Editing an antibody Fv against an XRE family transcriptional regulator

The surface covered by this antibody Fv consists of two helical stretches and an adjoining loop of a bacterial XRE family transcriptional regulator. Leucine, isoleucine and phenylalanine side chains form a nonpolar patch there, bordered by charged and polar groups.

Target sequence: MKLYGYRGKSNISGLRIRQARVKRKFSQEDLAKKLQLIGLDITQKTISNIENGNRIVPDYELQFYAKVLQVGILWLLGMTDDKS

Starting Fv: VH: DVQLQESGPSLVKPSQTLSLTCSVTGDSKSNSVKSWIRKFPGNRLEYMGYVFYDGDSGYNPSLKSRISITRDTSKNQYYLDLNSVTTEDTATYYCANGAFRYWGQGTLVTVSA VL: DIVLTQSPATLSVTPGNSVSLSCRASQSVSIFFHWYQQKSHESPRLLIKYSTILVSGIPSRFSGSGSGTDFTLSINSVETEDFGMYFCQQSYSDLATFGGGTKLEIK

A model of the two together, with the target as the first chain:
Amino acid sequence: MKLYGYRGKSNISGLRIRQARVKRKFSQEDLAKKLQLIGLDITQKTISNIENGNRIVPDYELQFYAKVLQVGILWLLGMTDDKS
Amino acid sequence: DVQLQESGPSLVKPSQTLSLTCSVTGDSKSNSVKSWIRKFPGNRLEYMGYVFYDGDSGYNPSLKSRISITRDTSKNQYYLDLNSVTTEDTATYYCANGAFRYWGQGTLVTVSA
Amino acid sequence: DIVLTQSPATLSVTPGNSVSLSCRASQSVSIFFHWYQQKSHESPRLLIKYSTILVSGIPSRFSGSGSGTDFTLSINSVETEDFGMYFCQQSYSDLATFGGGTKLEIK
């Protein structure tokens, strides 16, 4: 499958996902577990790939990251500096 | 696809420990959470708790002092222990995986003298 | 605990007609809300996840709507295989909770 890249990355939200995770003092495994509890079946390895820009973040996953990391979707996408 | 199957006794006496096993097949991602849910007579569903592959677990506060959920990853089995049961623990017990997409068939456990 | 209140408790319908089932949450659960069907002697079957997303393999006559506190499951043109219990469930908190169920029965 061809992927539409952005600056050589498979996503644009991974950097801010990492930033929010570190701020909350969650390990990547902690984040994966919290996501699994709300229904996103995702592993620590996949979180690592997302944060490094190596895995696509489908739009429907953004609500999960926003909920668990307590940030806004627009912030995750870099469309605002307001985390809410 | 994931297949889950509950097993254990169908009759338990009051004050004893109810012990059930969930056997899981078809799960190539061993990191997924497993949960126990029960359905009482009258169709009320109650979430009991969860365990992760690494043993990290959490429990419904209403059950906290009586419940233990554990696993044996070499057998791909997940266990429910419920202590000091009463007739109010009579229910059909299910195991399920993450997001409750896949459920076992359930096993009816009756608590009576 | 987040309490989910389902209504009506029982709904009688003639096959071919359409119905809507309601579930209200005691606090906002955003879109972290799900619908299940359970027929006699079977385990629950997930129908709708995250309020509106139809699960693969579920007939398109099922649909869901709502966010926050008020959620609706709709069945367009009920078929005889649809009779049974329907439960809502929230995954917003770490302690999942279920509604008390709506029994869909033949009129």

Every structure and outcome here is a computed prediction, with no affinity measurement behind it. Binder residues are marked HC (heavy chain) or LC (light chain), and unmarked residues belong to the target. Numbering is sequential along each chain. Each mutant is made from the best design so far, called the template.

Initially, the heavy chain covers Lys33, Gln36 and Leu37, while the light chain covers Ile38, Gln63, Phe64 and Lys67.

1. HC F52R + LC Y92V replaces two aromatic residues. HC Phe52, in CDR-H2, lies against Lys33, Gln36 and Leu37, and LC Tyr92, in CDR-L3, meets Lys67 through packing and a backbone hydrogen bond. When modeled, the pair appears to impair binding severely. No reliable binding geometry emerges, so contacts cannot show which edit is responsible.

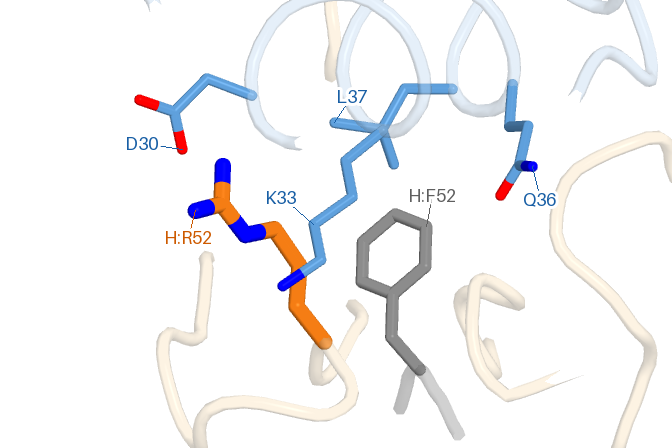
HC F52R is shown with the old side chain in gray, the new one in orange, and target Lys33, Gln36 and Leu37 in blue. These views use one predicted model apiece and draw its polar contacts as dashes; the description keeps to bonds found in a majority of the models.

2. HC D54Y changes a CDR-H2 aspartate that forms a salt bridge with Lys33 but sits near the like charge of Glu29. The predicted outcome for binding is a decline. The tyrosine rests on Glu29, and HC Phe52 shifts toward that residue, leaving Gln36 and Leu37. Relief of the repulsion apparently does not repay the lost salt bridge and altered packing.

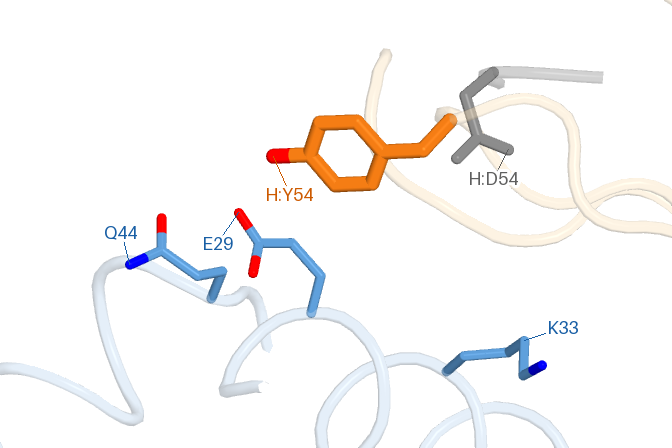
HC D54Y is shown with target Glu29, Lys33 and Gln44.

3. HC V33Q + HC D56Q + LC S91Y alters a CDR-H1 valine on Leu37, a second aspartate paired with Lys33, and a CDR-L3 serine that grazes Ile38. Prediction places the mutant below the template. HC Gln33 makes a backbone hydrogen bond to Gln36 and LC Tyr91 covers Ile38 and Gly39, but HC Gln56 hardly reaches Lys33, and LC Tyr50 loses its hydrogen bond to the Ile38 backbone. These polar losses may outweigh the added packing.

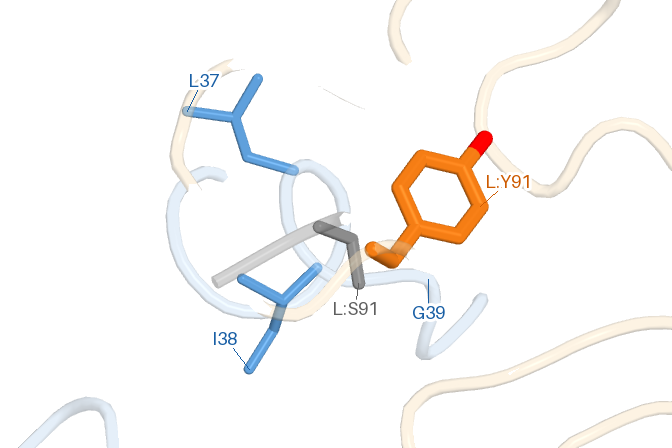
LC S91Y is shown with target Leu37, Ile38 and Gly39.

4. LC S30L + LC Y92W + LC D94E changes the tyrosine on Lys67 and two residues, in CDR-L1 and CDR-L3, that lack stable target contacts. Computed against the template, the outcome is positive for binding, and all three edits are carried forward. LC Trp92 preserves both interactions with Lys67, LC Glu94 reaches Leu37, and LC Leu30 brushes Gln63. In CDR-L2, LC Tyr50 gives up its bond to Ile38 but joins LC Ile53 on Tyr60. Broader coverage is a plausible cause, although no single edit can be credited.

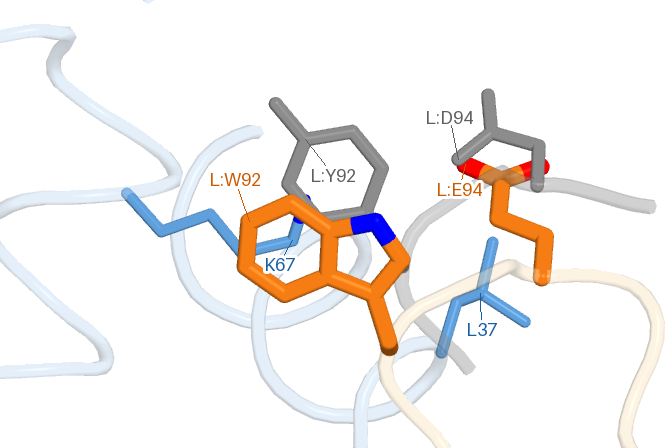
LC Y92W + LC D94E is shown with target Leu37 and Lys67.

5. LC L30F enlarges the leucine that brushes Gln63. As a variant of the template, it is predicted to be a weaker binder. The phenylalanine finds no lasting partner, and so small a change in contacts does little to explain the decline.

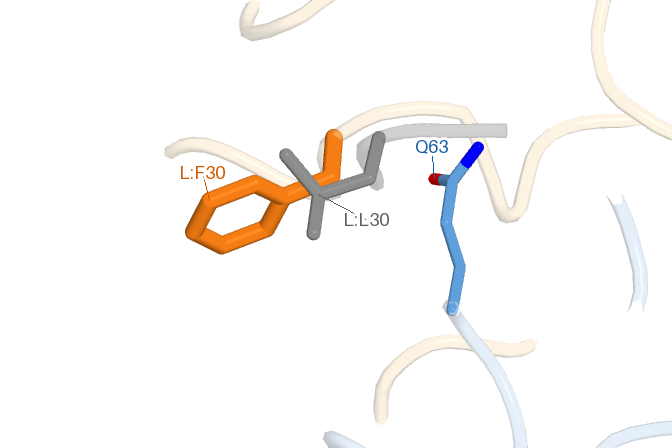
LC L30F is shown with target Gln63.

6. HC Y50E puts an acid in place of the CDR-H2 tyrosine lying on Leu37. Bearing this substitution, the Fv is expected to bind much less strongly. The glutamate still touches Leu37 and LC Glu94 gains a salt bridge to Lys34, but both CDR-L2 contacts with Tyr60 disappear. A carboxylate is costly to strip of water and probably makes a poor neighbor for leucine.

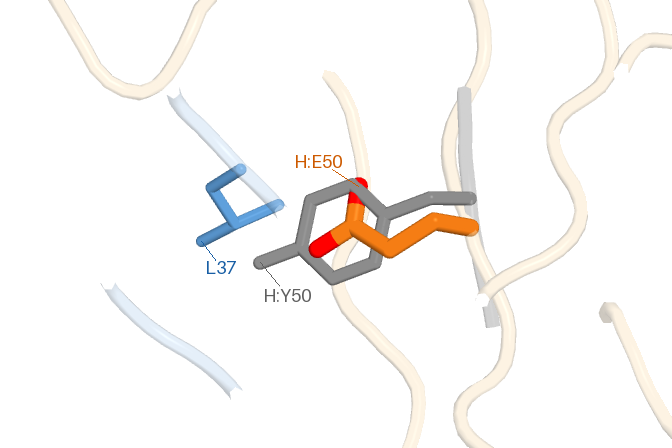
HC Y50E is shown with target Leu37.

7. HC D56W + HC A99W + LC S91I enlarges three residues. In the current template, the aspartate pairs with Lys33, the CDR-H3 alanine sits on Gly39, and the serine touches Ile38 and hydrogen bonds to its backbone. In the model, the combination greatly impairs binding. Each new side chain packs against the same partner, but the salt bridge and the serine's hydrogen bond are gone, and CDR-L2 leaves Tyr60. Bulk seems a poor substitute for those polar interactions.

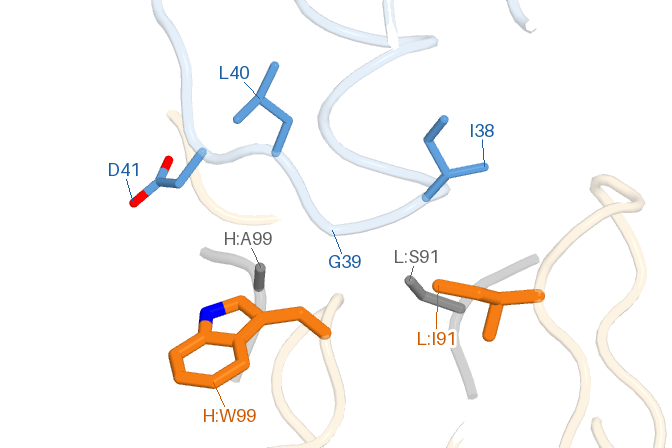
HC A99W + LC S91I is shown with target Ile38, Gly39, Leu40 and Asp41.

8. LC F32H + LC S93F changes a CDR-L1 phenylalanine set among Ile38, Gln63, Phe64 and Lys67, and a serine at the edge of Leu37. The predicted outcome is a steep decline. LC His32 hydrogen bonds to Gln63 but packs only against Phe64, LC Phe93 skims Lys67, and LC Trp92 loses its backbone hydrogen bond. Histidine may be too small and polar for this site.

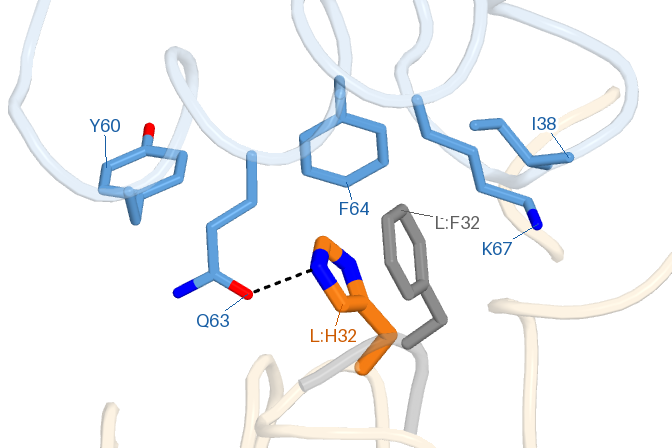
LC F32H is shown with target Ile38, Gln63, Phe64 and Lys67.

9. HC S32Q + HC V33H + HC Y50L replaces a CDR-H1 serine hydrogen bonded to Asp41, the adjacent valine with its backbone bond to Gln36, and the tyrosine on Leu37. Prediction places this mutant far below the template. The Fv cannot be positioned with confidence, leaving the structural cause unresolved.

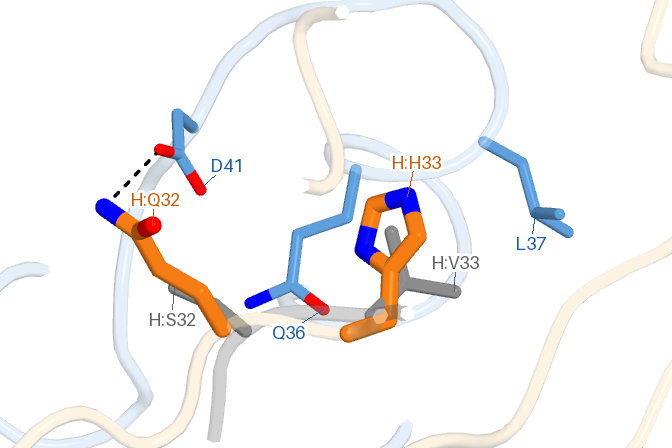
HC S32Q + HC V33H is shown with target Gln36, Leu37 and Asp41.

10. HC S32Q + HC Y50M again changes the partners of Asp41 and Leu37, with HC Val33 left in place. The computed outcome is strongly negative for binding. Methionine maintains contact with Leu37, but glutamine only grazes Gln36 and Asp41, and HC Val33 loses its backbone bond. The two missing hydrogen bonds may contribute, as may removal of the tyrosine.

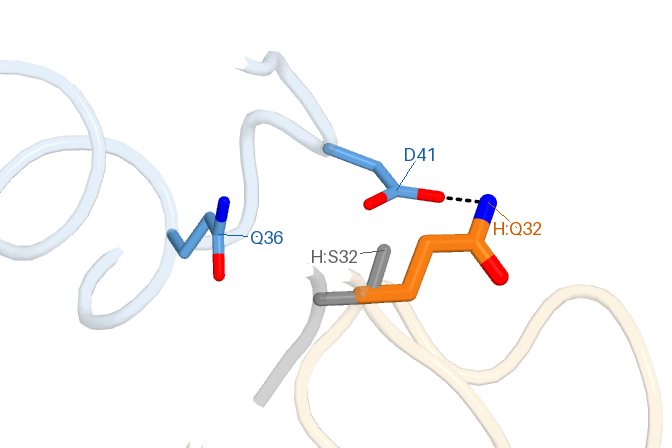
HC S32Q is shown with target Gln36 and Asp41.

11. HC N31S + LC E94D shortens a CDR-H1 asparagine hydrogen bonded to Glu29 and the glutamate touching Leu37. This variant is predicted to be a much weaker binder. HC Ser31 makes only glancing contact with Gln36 and Thr43, LC Asp94 has no stable partner, and CDR-L2 releases Tyr60. Both side chains may simply be too short to reach their former partners.

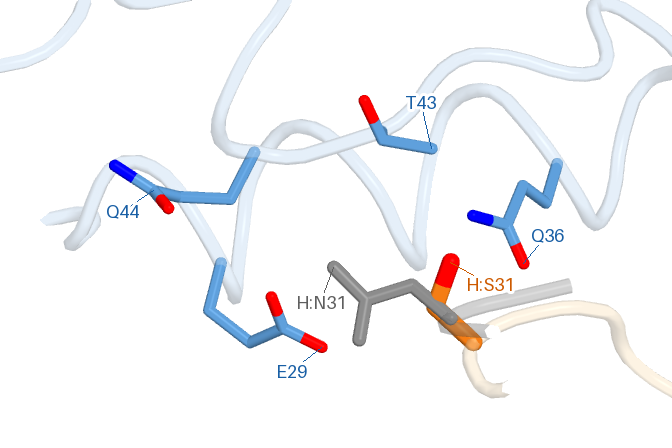
HC N31S is shown with target Glu29, Gln36 and Thr43.

12. LC F32Y + LC I53Y + LC S91W alters the phenylalanine spanning Ile38, Gln63, Phe64 and Lys67, the isoleucine on Tyr60, and the serine bonded to Ile38. With these substitutions, the Fv is expected to bind less strongly. LC Tyr32 bonds to the Tyr60 backbone but leaves Ile38 and Lys67, while LC Tyr53 stays on Tyr60. LC Trp91 covers Leu37 through Gly39 and bonds to the Leu37 backbone. The larger residues may displace their neighbors, since LC Glu94 loses Leu37 and LC Ile31 loses Gln63.

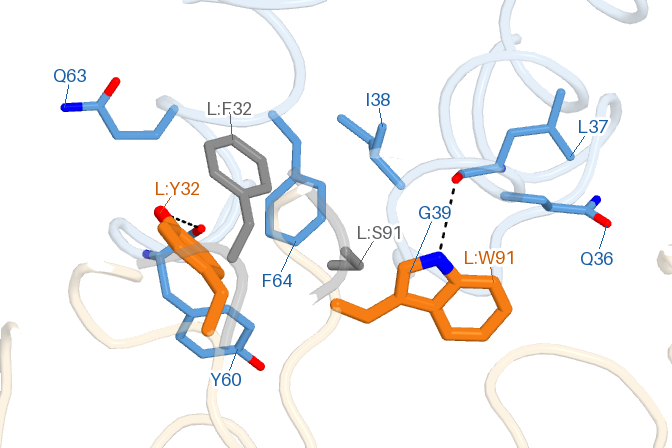
LC F32Y + LC S91W is shown with target Leu37, Ile38, Gly39, Tyr60, Gln63 and Phe64.

13. HC F52E + LC S91W replaces the ring on Lys33, Gln36 and Leu37, together with the serine at Ile38. When modeled, the pair appears to impair binding severely. No dependable complex is obtained, so there are no new contacts to interpret.

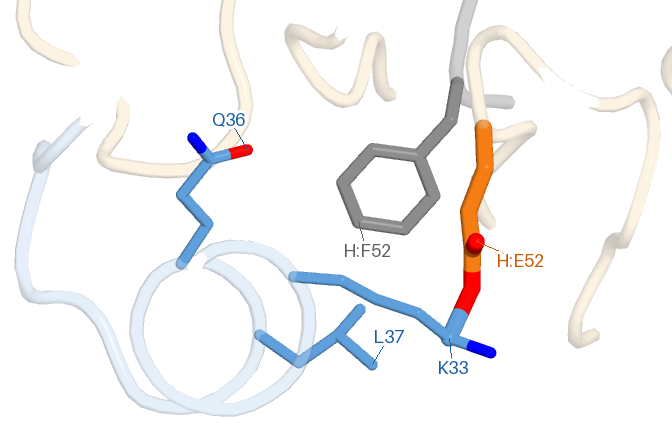
HC F52E is shown with target Lys33, Gln36 and Leu37.

14. HC S32R changes only the serine hydrogen bonded to Asp41. The predicted outcome is an improvement, and this mutant becomes the template. Arginine forms a salt bridge with Asp41 and lies along both Asp41 and Thr43. Its reach and positive charge probably suit this acidic loop position, which the neutral glutamine of mutant 10 scarcely engages.

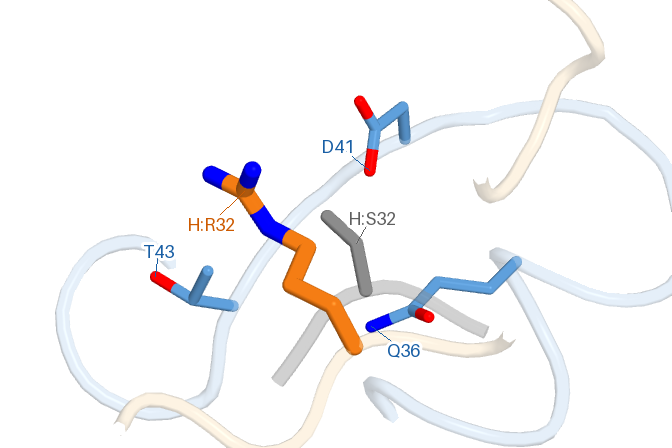
HC S32R is shown with target Gln36, Asp41 and Thr43.

15. HC Y50V + HC A99F + LC E94F changes two residues touching Leu37 and the alanine on Gly39. Prediction places the mutant far below the template. HC Phe99 covers Leu37 and Gly39, and LC Phe94 covers Lys34, Leu37 and Ile38, but HC Val50 hardly reaches Leu37. HC Asn31 also loses Glu29, which bonds to HC Tyr53 instead, and HC Val33 loses its bond to Gln36. The new rings apparently cannot offset the missing tyrosine and disturbed CDR-H1.

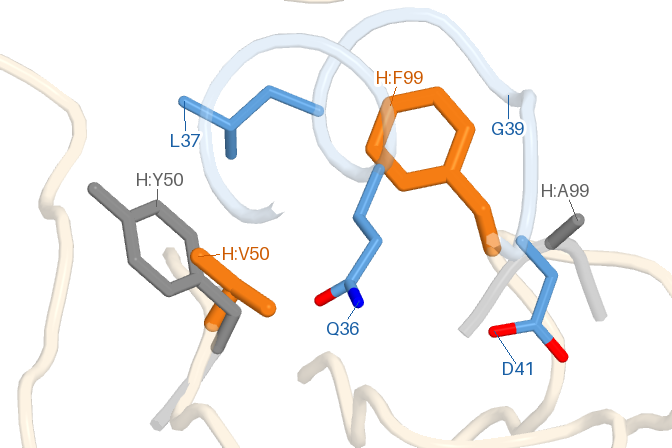
HC Y50V + HC A99F is shown with target Gln36, Leu37, Gly39 and Asp41.

16. HC Y50F + HC F52Y + LC I31V removes a hydroxyl from one ring on Leu37, adds one to the other, and trims an isoleucine touching Tyr60 and Gln63. The computed outcome is strongly negative for binding. HC Phe50 stays on Leu37, whereas HC Tyr52 leaves Gln36 and Leu37 and bonds to Glu29. HC Asn31 loses its bonds to Glu29 and Gln36, and LC Val31 only skims Gln63. Although new backbone bonds form elsewhere, these conservative edits seem to cost important packing.

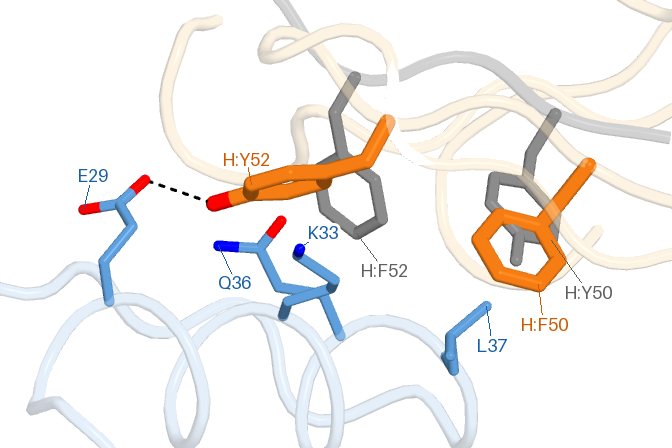
HC Y50F + HC F52Y is shown with target Glu29, Lys33, Gln36 and Leu37.

17. HC A99P + LC F32M replaces the alanine on Gly39 and the phenylalanine among Ile38, Gln63, Phe64 and Lys67. This variant is predicted to be a stronger binder, and both edits enter the template. Proline touches Gln36, Gly39 and Asp41, while methionine keeps all the ring's partners. LC Ile31 gains Phe64 and LC Tyr50 gains Leu40, although HC Arg32 leaves Thr43 and HC Phe52 leaves Gln36. A compact proline and a flexible methionine may allow a closer fit, but their effects cannot be separated.

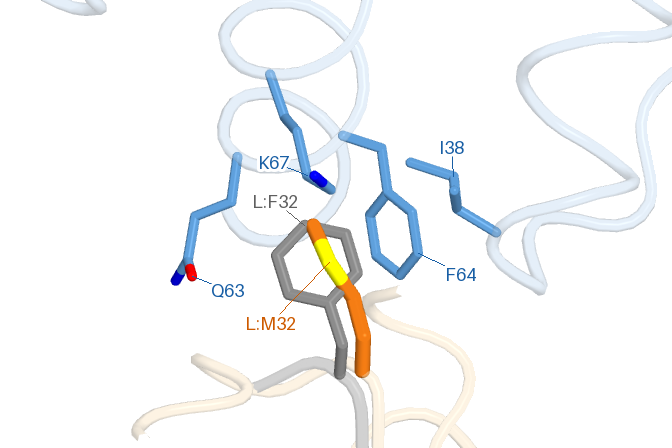
LC F32M is shown with target Ile38, Gln63, Phe64 and Lys67.

18. HC F52E + LC W92D puts acids in place of the phenylalanine on Lys33 and Leu37 and the tryptophan on Lys67. Bearing these substitutions, the Fv is expected to bind much less strongly. Each acid forms a salt bridge with its lysine, but the aromatic packing on Leu37 and Lys67 and the backbone bond to Lys67 are lost, and HC Asp56 no longer pairs with Lys33. At these positions, nonpolar contact is probably worth more than charge pairing.

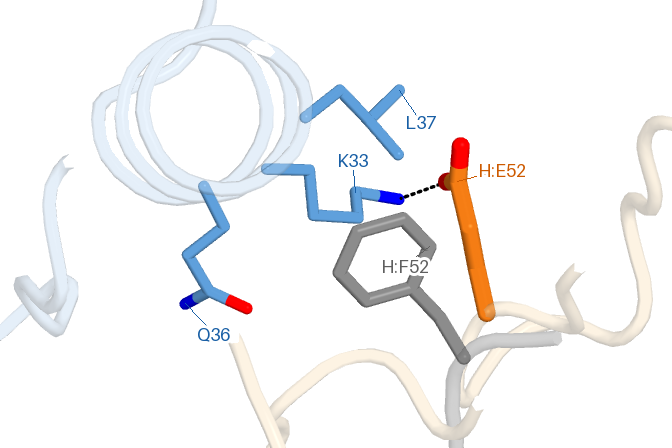
HC F52E is shown with target Lys33, Gln36 and Leu37.

The best design is mutant 17, which carries HC S32R + HC A99P + LC S30L + LC F32M + LC Y92W + LC D94E. Its predicted binding is far better than that of the starting Fv, and its interface is modeled with confidence.

Final Fv: VH: DVQLQESGPSLVKPSQTLSLTCSVTGDSKSNRVKSWIRKFPGNRLEYMGYVFYDGDSGYNPSLKSRISITRDTSKNQYYLDLNSVTTEDTATYYCANGPFRYWGQGTLVTVSA VL: DIVLTQSPATLSVTPGNSVSLSCRASQSVLIMFHWYQQKSHESPRLLIKYSTILVSGIPSRFSGSGSGTDFTLSINSVETEDFGMYFCQQSWSELATFGGGTKLEIK

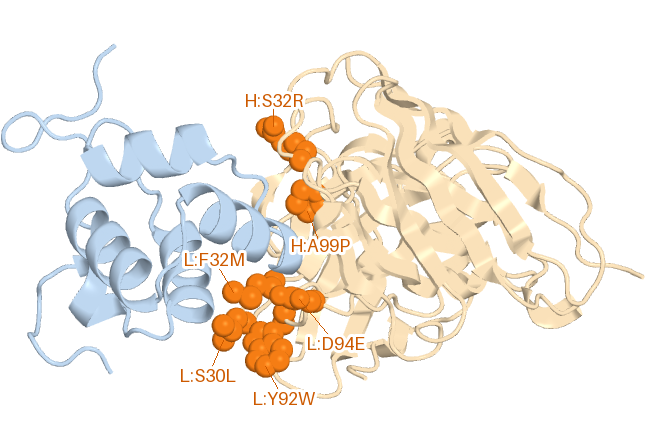
The final complex is shown with the target in pale blue, the binder in pale orange, and side chains that differ from the start as orange spheres.

On the heavy chain, the predictions favor HC Tyr50 and HC Phe52 against Leu37, with HC Asp54 and HC Asp56 supplying negative charge to Lys33. HC Asn31 and HC Val33 hold Gln36 through backbone hydrogen bonds. The target loop suits a long, positive side chain at HC 32 opposite Asp41, the only gain traced to a single edit, and a compact residue such as proline at HC 99 over Gly39.

On the light chain, they favor a nonpolar residue at LC 32 spanning Ile38 and Phe64, a small hydrogen bonding serine at LC 91, an aromatic at LC 92 along Lys67, and glutamate at LC 94 reaching Leu37. LC Ile31, LC Tyr50 and LC Ile53 cover Tyr60.

The predictions disfavor replacing HC Tyr50 or HC Phe52, removing the acids beside Lys33, enlarging LC Ser91, and placing large aromatics at HC 99 or LC 30, although much of this evidence comes from combined edits. An added salt bridge or ring is seldom predicted to help when it costs existing packing or hydrogen bonds.